# A nanobody against a Bacteroidota thioredoxin domain-containing protein

The target was a thioredoxin domain-containing protein from Bacteroidota: MTDSLKQKIATEKGLIAYFYSDRCAPCISLRPKVSQMVGGGFPGMGLVFINSEDHPETTAHFSVFANPAIIVFFEGKEYRRYSKYISINELGGDIERIYTMVFE

The starting binder was this nanobody: QVQLVESGGGLVQAGGSLRLSCAASGFTVSKRRMHWYRQAPGKEREWVAAIGIIGGIAHYADSVKGRFTISRDNAKNTVYLQMNSLKPEDTAVYYCNVRIRREDGRVPAYWGQGTQVTVSS

Predicted complex (target, then binder):
């Protein structure tokens, strides 16, 4: 998982990494909302889901200490990260500020 | 099925205004990033404007900024392009566009037929 995620970060214009746990109720309820917002509003962004319990080495490599966590990358670089109480409007607004410059 | 139908084009004098409409079916415009593009004769299709899903934030190409306004009416499932202070260089076929992710993971672009805008000097 770690190497494949690193490769996607390096090669894609924009990528969202979503770290979750099956025991994390906020993760489960937030996941479809993030998926819908990204797919509808930012179709050029890649979206990858990482189960933190299945991939502790990947979670540690990216310094993820709580779930849910979202890391947004543009052109190989971390742009922003979010954890715990993640606002869809804040996430979407942050992506909106960059997306047109990278993809349009 | 996904359809986009542009309308509202026509012949107008320089300095005039037109409002283009894009009636959408097969999807909900408020849940999708929507675009206007244009193509002048002998030129590549160029991006004009976009409206996002979060807060309805609009973006514009530099050549139209301050003169064009993208908007939508969710009740009518329609996107608009208000074009003011039109110039001869705005003459083009204007297209509405959306990208929709399919079940196989592809994200095809859908285009309308276009509407002609002709600005005379």
């Amino acid at each position: 998982m770690t190497d494949s995620l690193k490769q996607k970060i390096a090669t894609e214009k924009g990528l969202i990494a979503y770290f979750y746990s099956d025991r994390c109720a906020p993760c489960i309820s937030l996941r479809p909302k993030v998926s819908q917002m990204v797919g509808g509003g930012f179709p050029g962004m890649g979206l990858v889901f990482i189960n933190s319990e299945d991939h502790p080495e990947t979670t540690a490599h990216f310094s993820v200490f709580a779930n849910p966590a979202i890391i947004v990358f543009f052109e190989g670089k971390e742009y922003r990260r979010y954890s715990k109480y993640i606002s869809i409007n804040e996430l979407g607004g942050d992506i909106e500020r960059i997306y047109t410059m990278v993809f349009e | 099925q996904v359809q986009l139908v542009e309308s509202g084009g026509g012949l107008v004098q320089a300095g005039g205004s037109l409002r283009l409409s894009c009636a959408a079916s097969g999807f909900t415009v408020s849940k999708r990033r929507m675009h206007w593009y244009r193509q002048a004769p002998g030129k590549e299709r160029e991006w004009v404007a976009a409206i996002g899903i979060i807060g309805g934030i609009a973006h514009y190409a530099d050549s139209v900024k301050g003169r064009f306004t993208i908007s939508r009416d969710n009740a009518k499932n329609t996107v608009y392009l208000q074009m003011n202070s039109l110039k001869p260089e705005d003459t083009a076929v204007y297209y509405c566009n959306v990208r929709i992710r399919r079940e196989d993971g592809r994200v095809p672009a859908y285009w309308g037929q276009g509407t002609q805008v002709t600005v005379s000097s």

Residues are numbered sequentially along each chain, without an antibody numbering scheme. Every structure and outcome here came from computational prediction, and none from a laboratory measurement.

The site spanned two helical stretches of the target, Met37 to Gly41 and Ile88 to Thr100, plus loop residues Phe42, Pro43, Met45 and Glu104. In CDR1, the binder's Arg33 formed a salt bridge with the target's Glu96, hydrogen-bonded to Thr100 and the Gly40 backbone, and lay against Gly41 and Tyr99. In CDR2, Ile53 and Ile54 covered the target's Met37, while Ile57 and His59 met its Glu96. The binder's His35, Tyr37 and Trp47 reached the target's Glu104, and Arg99 in CDR3 rested on its Pro43.

Each round made two swaps in the binder and was compared with the parent sequence, meaning the best design up to that point.

## Around the target's glycine stretch and Glu96

Round one changed arginine 33 to leucine and isoleucine 53 to tyrosine, and computed binding fell sharply. The variant could not be placed reliably on the target. Leucine cannot reproduce arginine's salt bridge to the target's Glu96, and tyrosine may have been too bulky beside its Met37 and Gly41.

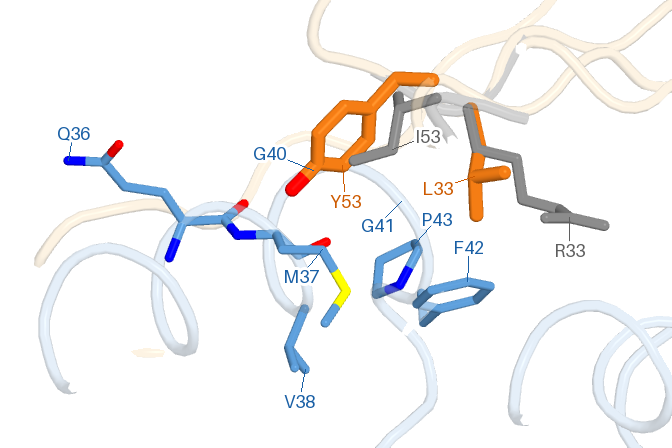
Leu33 and Tyr53 on the earlier pose near the target's Met37 and Gly41, with old side chains gray, new ones orange and target residues blue. The close-ups each come from a single predicted structure, whose polar contacts are dashed; the discussion ignores those that don't recur across predictions.

Next came arginine 33 to methionine with histidine 35 to threonine, a pair predicted to destabilize the complex. The binding mode became uncertain. Methionine is long but uncharged, and threonine was probably too short to inherit histidine's hydrogen bond to the target's Glu104.

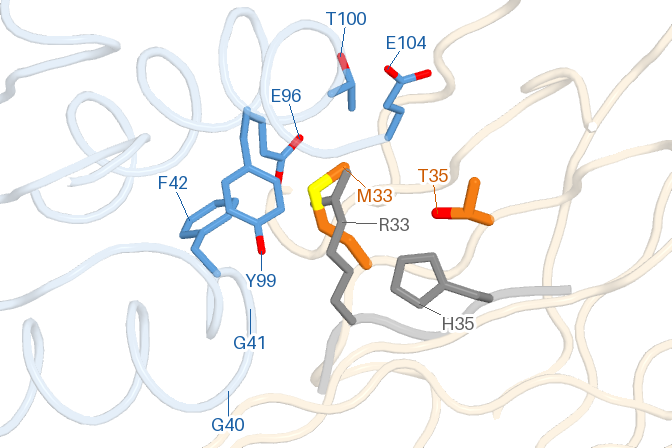
The swaps to Met33 and Thr35, with the target's Glu96, Thr100 and Glu104.

Isoleucine 57 to tyrosine and arginine 101 to tyrosine made round three far inferior by the score. Ile57 had leaned on the target's Glu96, and Arg101 had only grazed its Pro43 and Met45. With no dependable model of the variant, those modest contacts left the large drop unexplained.

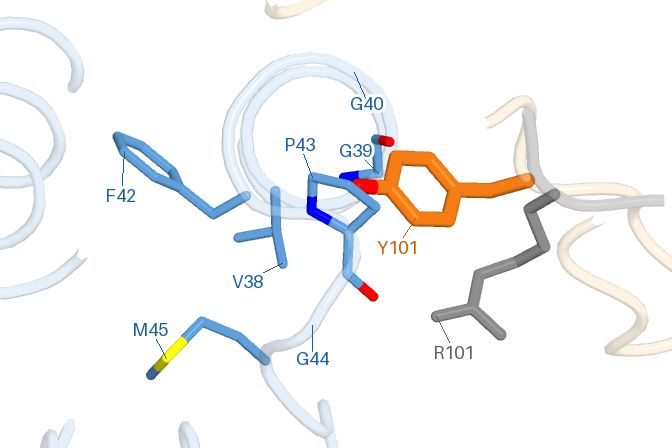
Arginine 101 to tyrosine, laid onto the earlier pose by the target's Pro43 and Met45.

In round four, arginine 32 to leucine and isoleucine 53 to phenylalanine had a strongly negative predicted effect. Again no trustworthy arrangement emerged. Arg32 had merely brushed the target's Gly39 and Gly40, while Ile53 had sat against Met37 and Gly41, where a rigid ring might have been hard to accommodate.

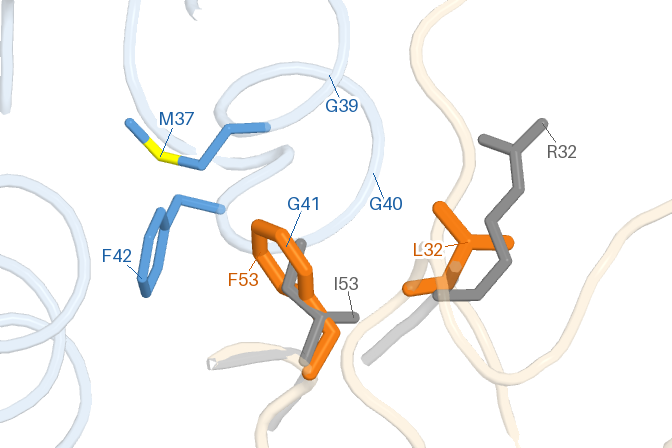
The swaps to Phe53 and Leu32 beside the target's Met37 and Gly39 to Phe42.

Arginine 33 to glutamine, together with isoleucine 54 to leucine, was expected to give a much weaker binder, and its position was unresolved. Glutamine can hydrogen-bond but offers the target's Glu96 no charge. Leucine also altered the shape that had fitted the target's Met37, Asn89 and Gly92, so either swap could have contributed.

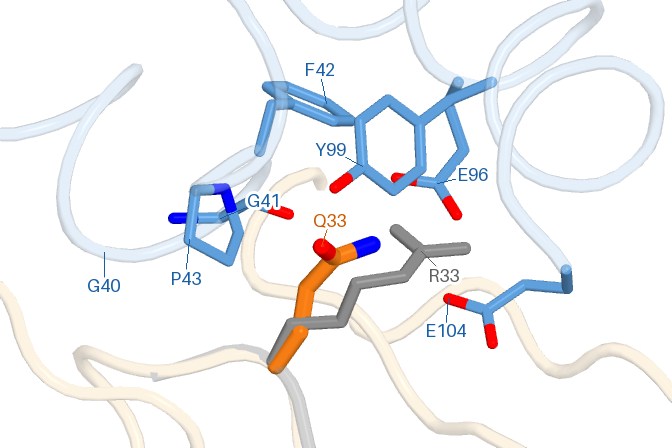
Arginine 33 to glutamine, laid onto the earlier pose near the target's Gly40, Glu96 and Tyr99.

Round six tried isoleucine 54 to glutamate and isoleucine 57 to tyrosine, and computed binding went down. Glu54 made no lasting contact, and Tyr57 scarcely reached the target's Glu96. The binder's Arg33 gained a salt bridge to the target's Glu104, apparently too little compensation. A carboxylate was plausibly a poor partner for the methionine and glycine surface that Ile54 had covered.

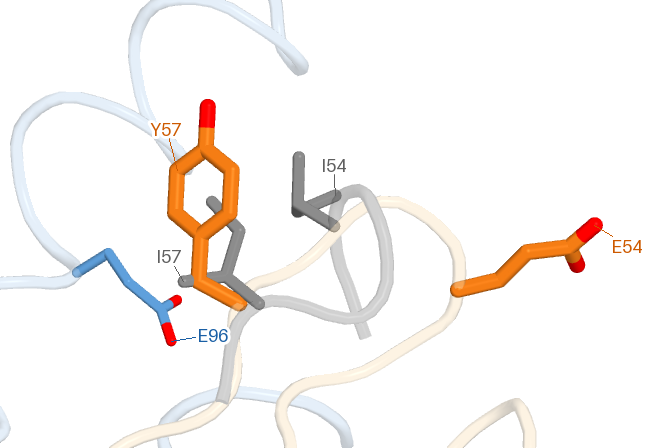
The swaps to Glu54 and Tyr57 with the target's Glu96, the old binder laid onto the new pose.

Arginine 32 to lysine with arginine 99 to glutamate was predicted to destabilize the complex severely. No convincing placement was found. The first swap preserved charge, whereas the second reversed it at a residue resting on the target's Pro43, perhaps unwelcome at a site that already carried two glutamates.

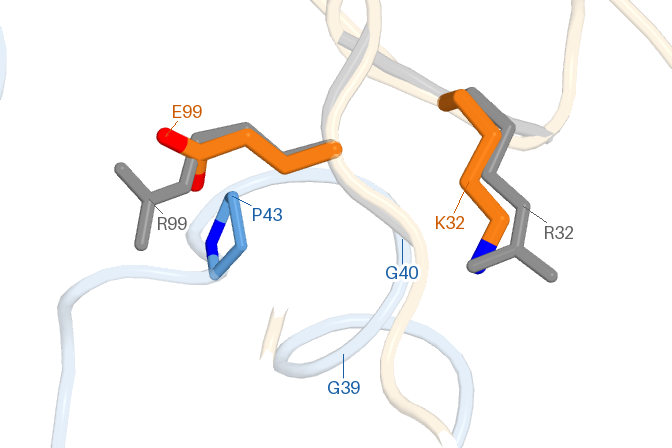
The swaps to Glu99 and Lys32, laid onto the earlier pose by the target's Gly39, Gly40 and Pro43.

## CDR2 and its neighbors along the helices

Round eight, glycine 52 to phenylalanine and isoleucine 53 to proline, was far inferior by the score, with no reliable complex to inspect. Gly52 had lain just within reach of the target's Glu96. A ring there may have crowded the interface, while proline could have distorted the loop facing the target's Met37 and Gly41.

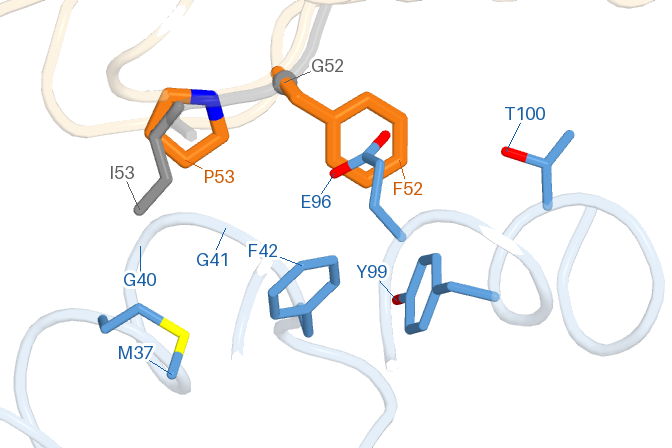
The swaps to Pro53 and Phe52, laid onto the earlier pose near the target's Met37, Gly41 and Glu96.

Round nine, isoleucine 53 to valine and isoleucine 54 to tyrosine, was superior by the score. The smaller Val53 stayed on the target's Gly41 but released Met37. Tyr54 held on to Met37 and Gly92 and exchanged Asn89 for Phe42. A broad ring probably suited this nonpolar patch, and valine may have made room for it, although neither swap was tested alone. Both entered the parent sequence.

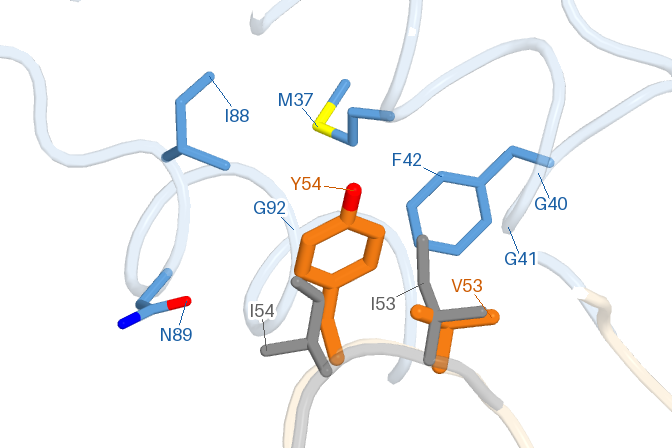
The swaps to Tyr54 and Val53 among the target's Met37, Gly41, Phe42 and Gly92.

With histidine 35 to tyrosine and arginine 99 to lysine, computed binding went up. His35 had by then only skimmed the target's Glu104, and Tyr35 was similarly loose against Glu104 and Tyr99. Lys99 kept the positive charge but eased away from the target's Pro43, and the binder's Trp47 lost its packing on Glu104. These contacts did not explain the gain. Both swaps were carried forward.

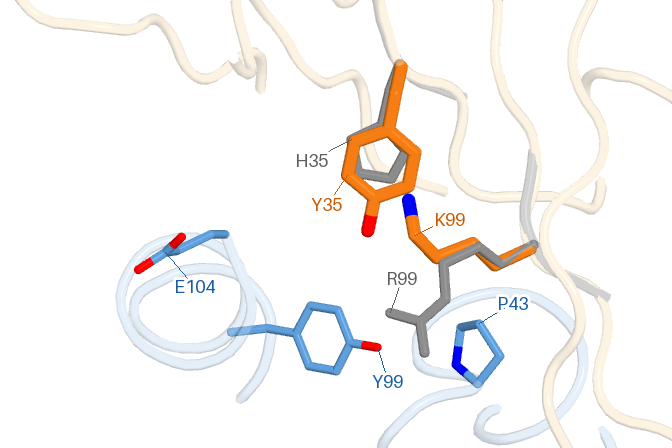
The swaps to Lys99 and Tyr35 near the target's Pro43, Tyr99 and Glu104.

The predicted effect of isoleucine 57 to phenylalanine and histidine 59 to phenylalanine was negative. Both rings lay against the target's Glu96 and Arg97, and Phe57 also reached Gly93. However, His59's hydrogen bond to Glu96 and its contact with Thr100 disappeared, as did the binder's Arg33 bond to the target's Gly41 backbone. Even with a new backbone bond from the binder's Val53 to Glu96, nonpolar rings seemed a poor trade on this charged surface.

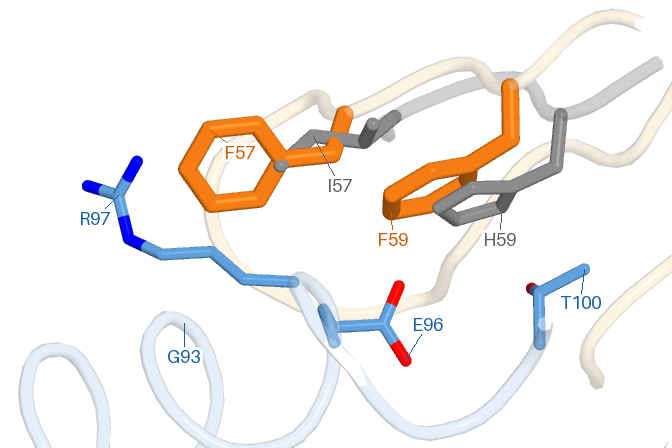
The swaps to Phe59 and Phe57 beside the target's Gly93, Glu96, Arg97 and Thr100.

Round twelve changed tyrosine 35 to glycine and isoleucine 57 to valine, and was predicted to stabilize the complex. Gly35 had no steady partner, while Val57 preserved the contact with the target's Glu96. The binder's Trp47 settled back onto the target's Glu104, and Lys99 replaced Arg101 in packing on its Pro43. Removing bulk may have let these neighbors seat better. This variant became the parent sequence.

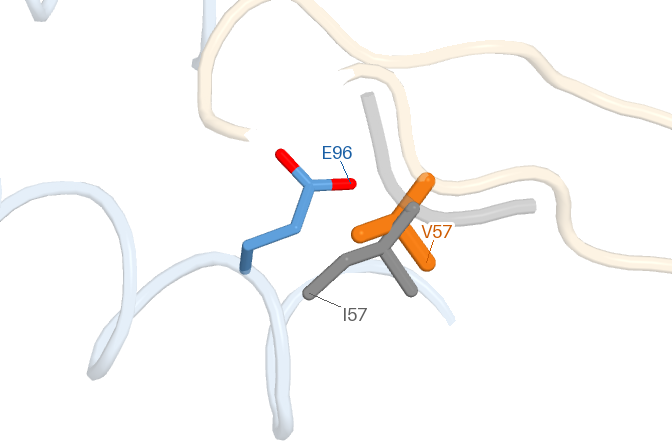
Isoleucine 57 to valine, next to the target's Glu96.

## The Phe42 and Pro43 loop and its surroundings

Tyrosine 54 to asparagine with arginine 101 to serine sent computed binding steeply down. Tyr54 had covered the target's Met37, Phe42, Ile88 and Gly92, whereas Asn54 only grazed Met37 and Gly92. Arg101 had hydrogen-bonded to the target's backbone at Pro43 and Met45, while Ser101 hardly reached Pro43. Shortening both side chains probably removed two separate anchors.

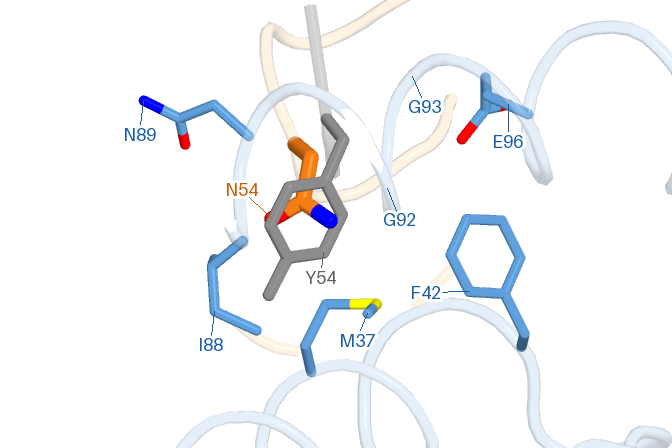
Tyrosine 54 to asparagine, facing the target's Met37, Phe42, Ile88 and Gly92.

Round fourteen, glycine 35 to tyrosine and arginine 106 to proline, was expected to be a weaker binder. The restored tyrosine hydrogen-bonded to the target's Glu104 and packed against it, but the binder's Lys99 slipped off the target's Pro43. Neither residue at 106 had a steady target contact, though proline may have reshaped CDR3. An added hydrogen bond thus did not guarantee a better prediction.

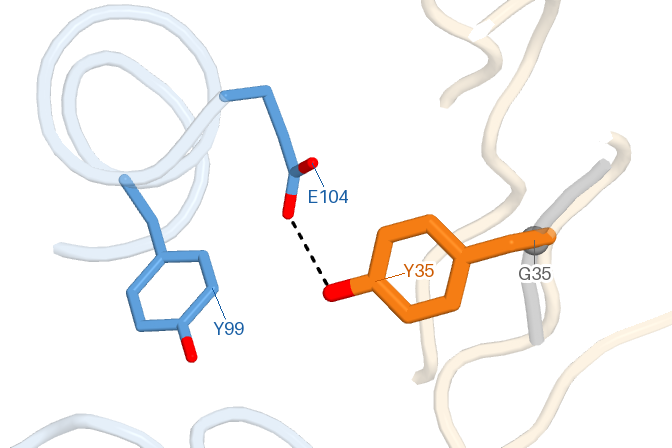
Glycine 35 to tyrosine, near the target's Tyr99 and Glu104.

Arginine 32 to lysine and arginine 33 to lysine proved inferior by the score. Lys32 lost arginine's hydrogen bond to the target's Gly39 backbone. Lys33 kept the links to Glu96, Thr100 and Gly40 but let go of Gly41 and Phe42. Elsewhere, the binder's His59 lost its bond to the target's Glu96, while Lys99 gained a salt bridge to Glu104. Charge alone seemed insufficient, perhaps because arginine's flat tip can donate hydrogen bonds across a wider span.

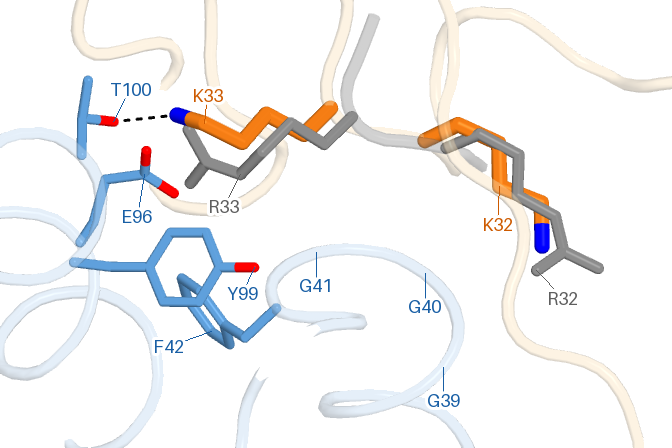
The swaps to Lys33 and Lys32, with the target's Gly39 to Phe42, Glu96 and Thr100.

For lysine 31 to tyrosine and tyrosine 54 to lysine, the predicted effect was strongly negative, and the variant had no well-defined placement. Lys31 had been marginal, just brushing the target's Gly40. The likelier cause was replacing the ring over the target's Met37, Phe42 and Ile88 with a flexible, charged chain.

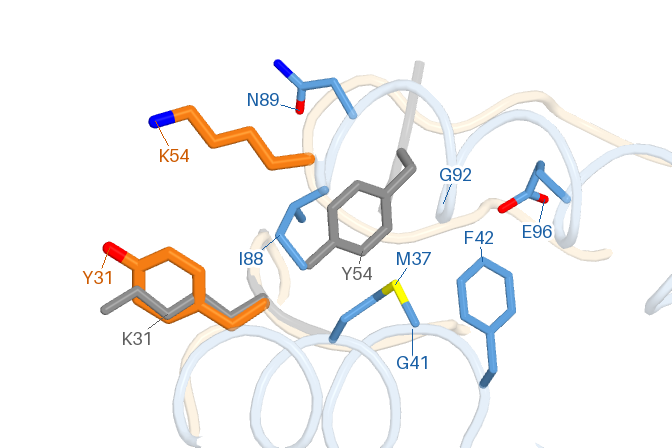
The swaps to Lys54 and Tyr31, laid onto the earlier pose near the target's Met37, Phe42 and Ile88.

Arginine 32 to phenylalanine with glycine 52 to asparagine was predicted to destabilize the complex greatly. Phe32 lay on the target's Gly40, giving up the bond to Gly39. Asn52 bonded to the target's Glu96 and Gly41 backbone and pressed against Gly41 and Phe42. Meanwhile the binder's Arg33 lost its Gly41 bond and Phe42 contact, and Val53 left Gly41. Asparagine appeared to have taken over space that its neighbors had used better.

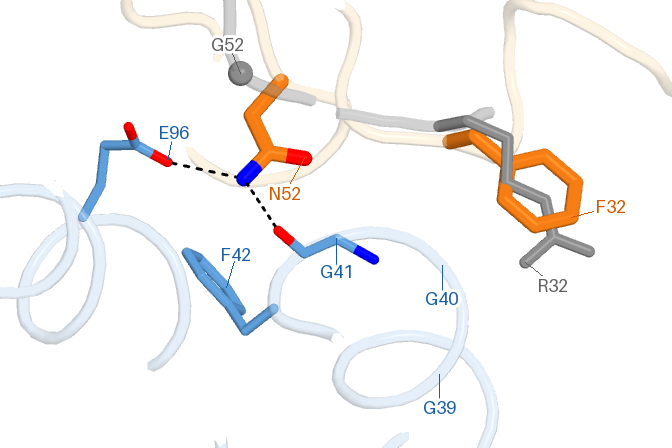
The swaps to Asn52 and Phe32 beside the target's Gly39 to Phe42 and Glu96.

## The whole interface

The best design came from round twelve and carried Gly35, Val53, Tyr54, Val57 and Lys99: QVQLVESGGGLVQAGGSLRLSCAASGFTVSKRRMGWYRQAPGKEREWVAAIGVYGGVAHYADSVKGRFTISRDNAKNTVYLQMNSLKPEDTAVYYCNVKIRREDGRVPAYWGQGTQVTVSS

It was far superior to the start by the score, although its predicted interface was only moderately confident.

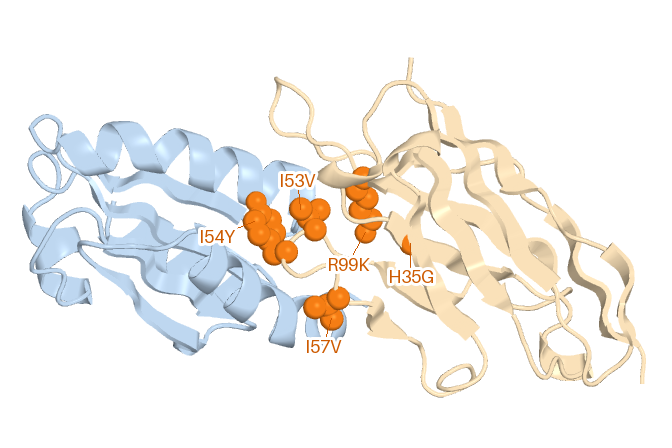
The final complex, with the target pale blue, the binder pale orange and side chains differing from the start as orange spheres.

Because swaps always came in pairs, the lessons for single positions remained inferences. The predictions favored arginine at binder position 33, linking the target's glycine stretch to Glu96 and Thr100, and arginines at 32 and 101, bonding to its exposed backbone. They favored tyrosine at 54 over the target's Met37, Phe42 and Ile88, with compact valines at 53 and 57 and glycines at 35 and 52. The binder's His59 supplied a polar partner for Glu96, its Tyr37 and Trp47 held Glu104, and its Lys99 and Val107 rested on Pro43.

The predictions disfavored designs that replaced the binder's Arg32 or Arg33, enlarged Gly52, put rings at 53 or 57, placed a charged or small polar residue at 54, or made 99 acidic. Overall, they favored an aromatic ring on the target's nonpolar patch and long hydrogen-bond donors for its backbone and Glu96, with small neighbors leaving room for both.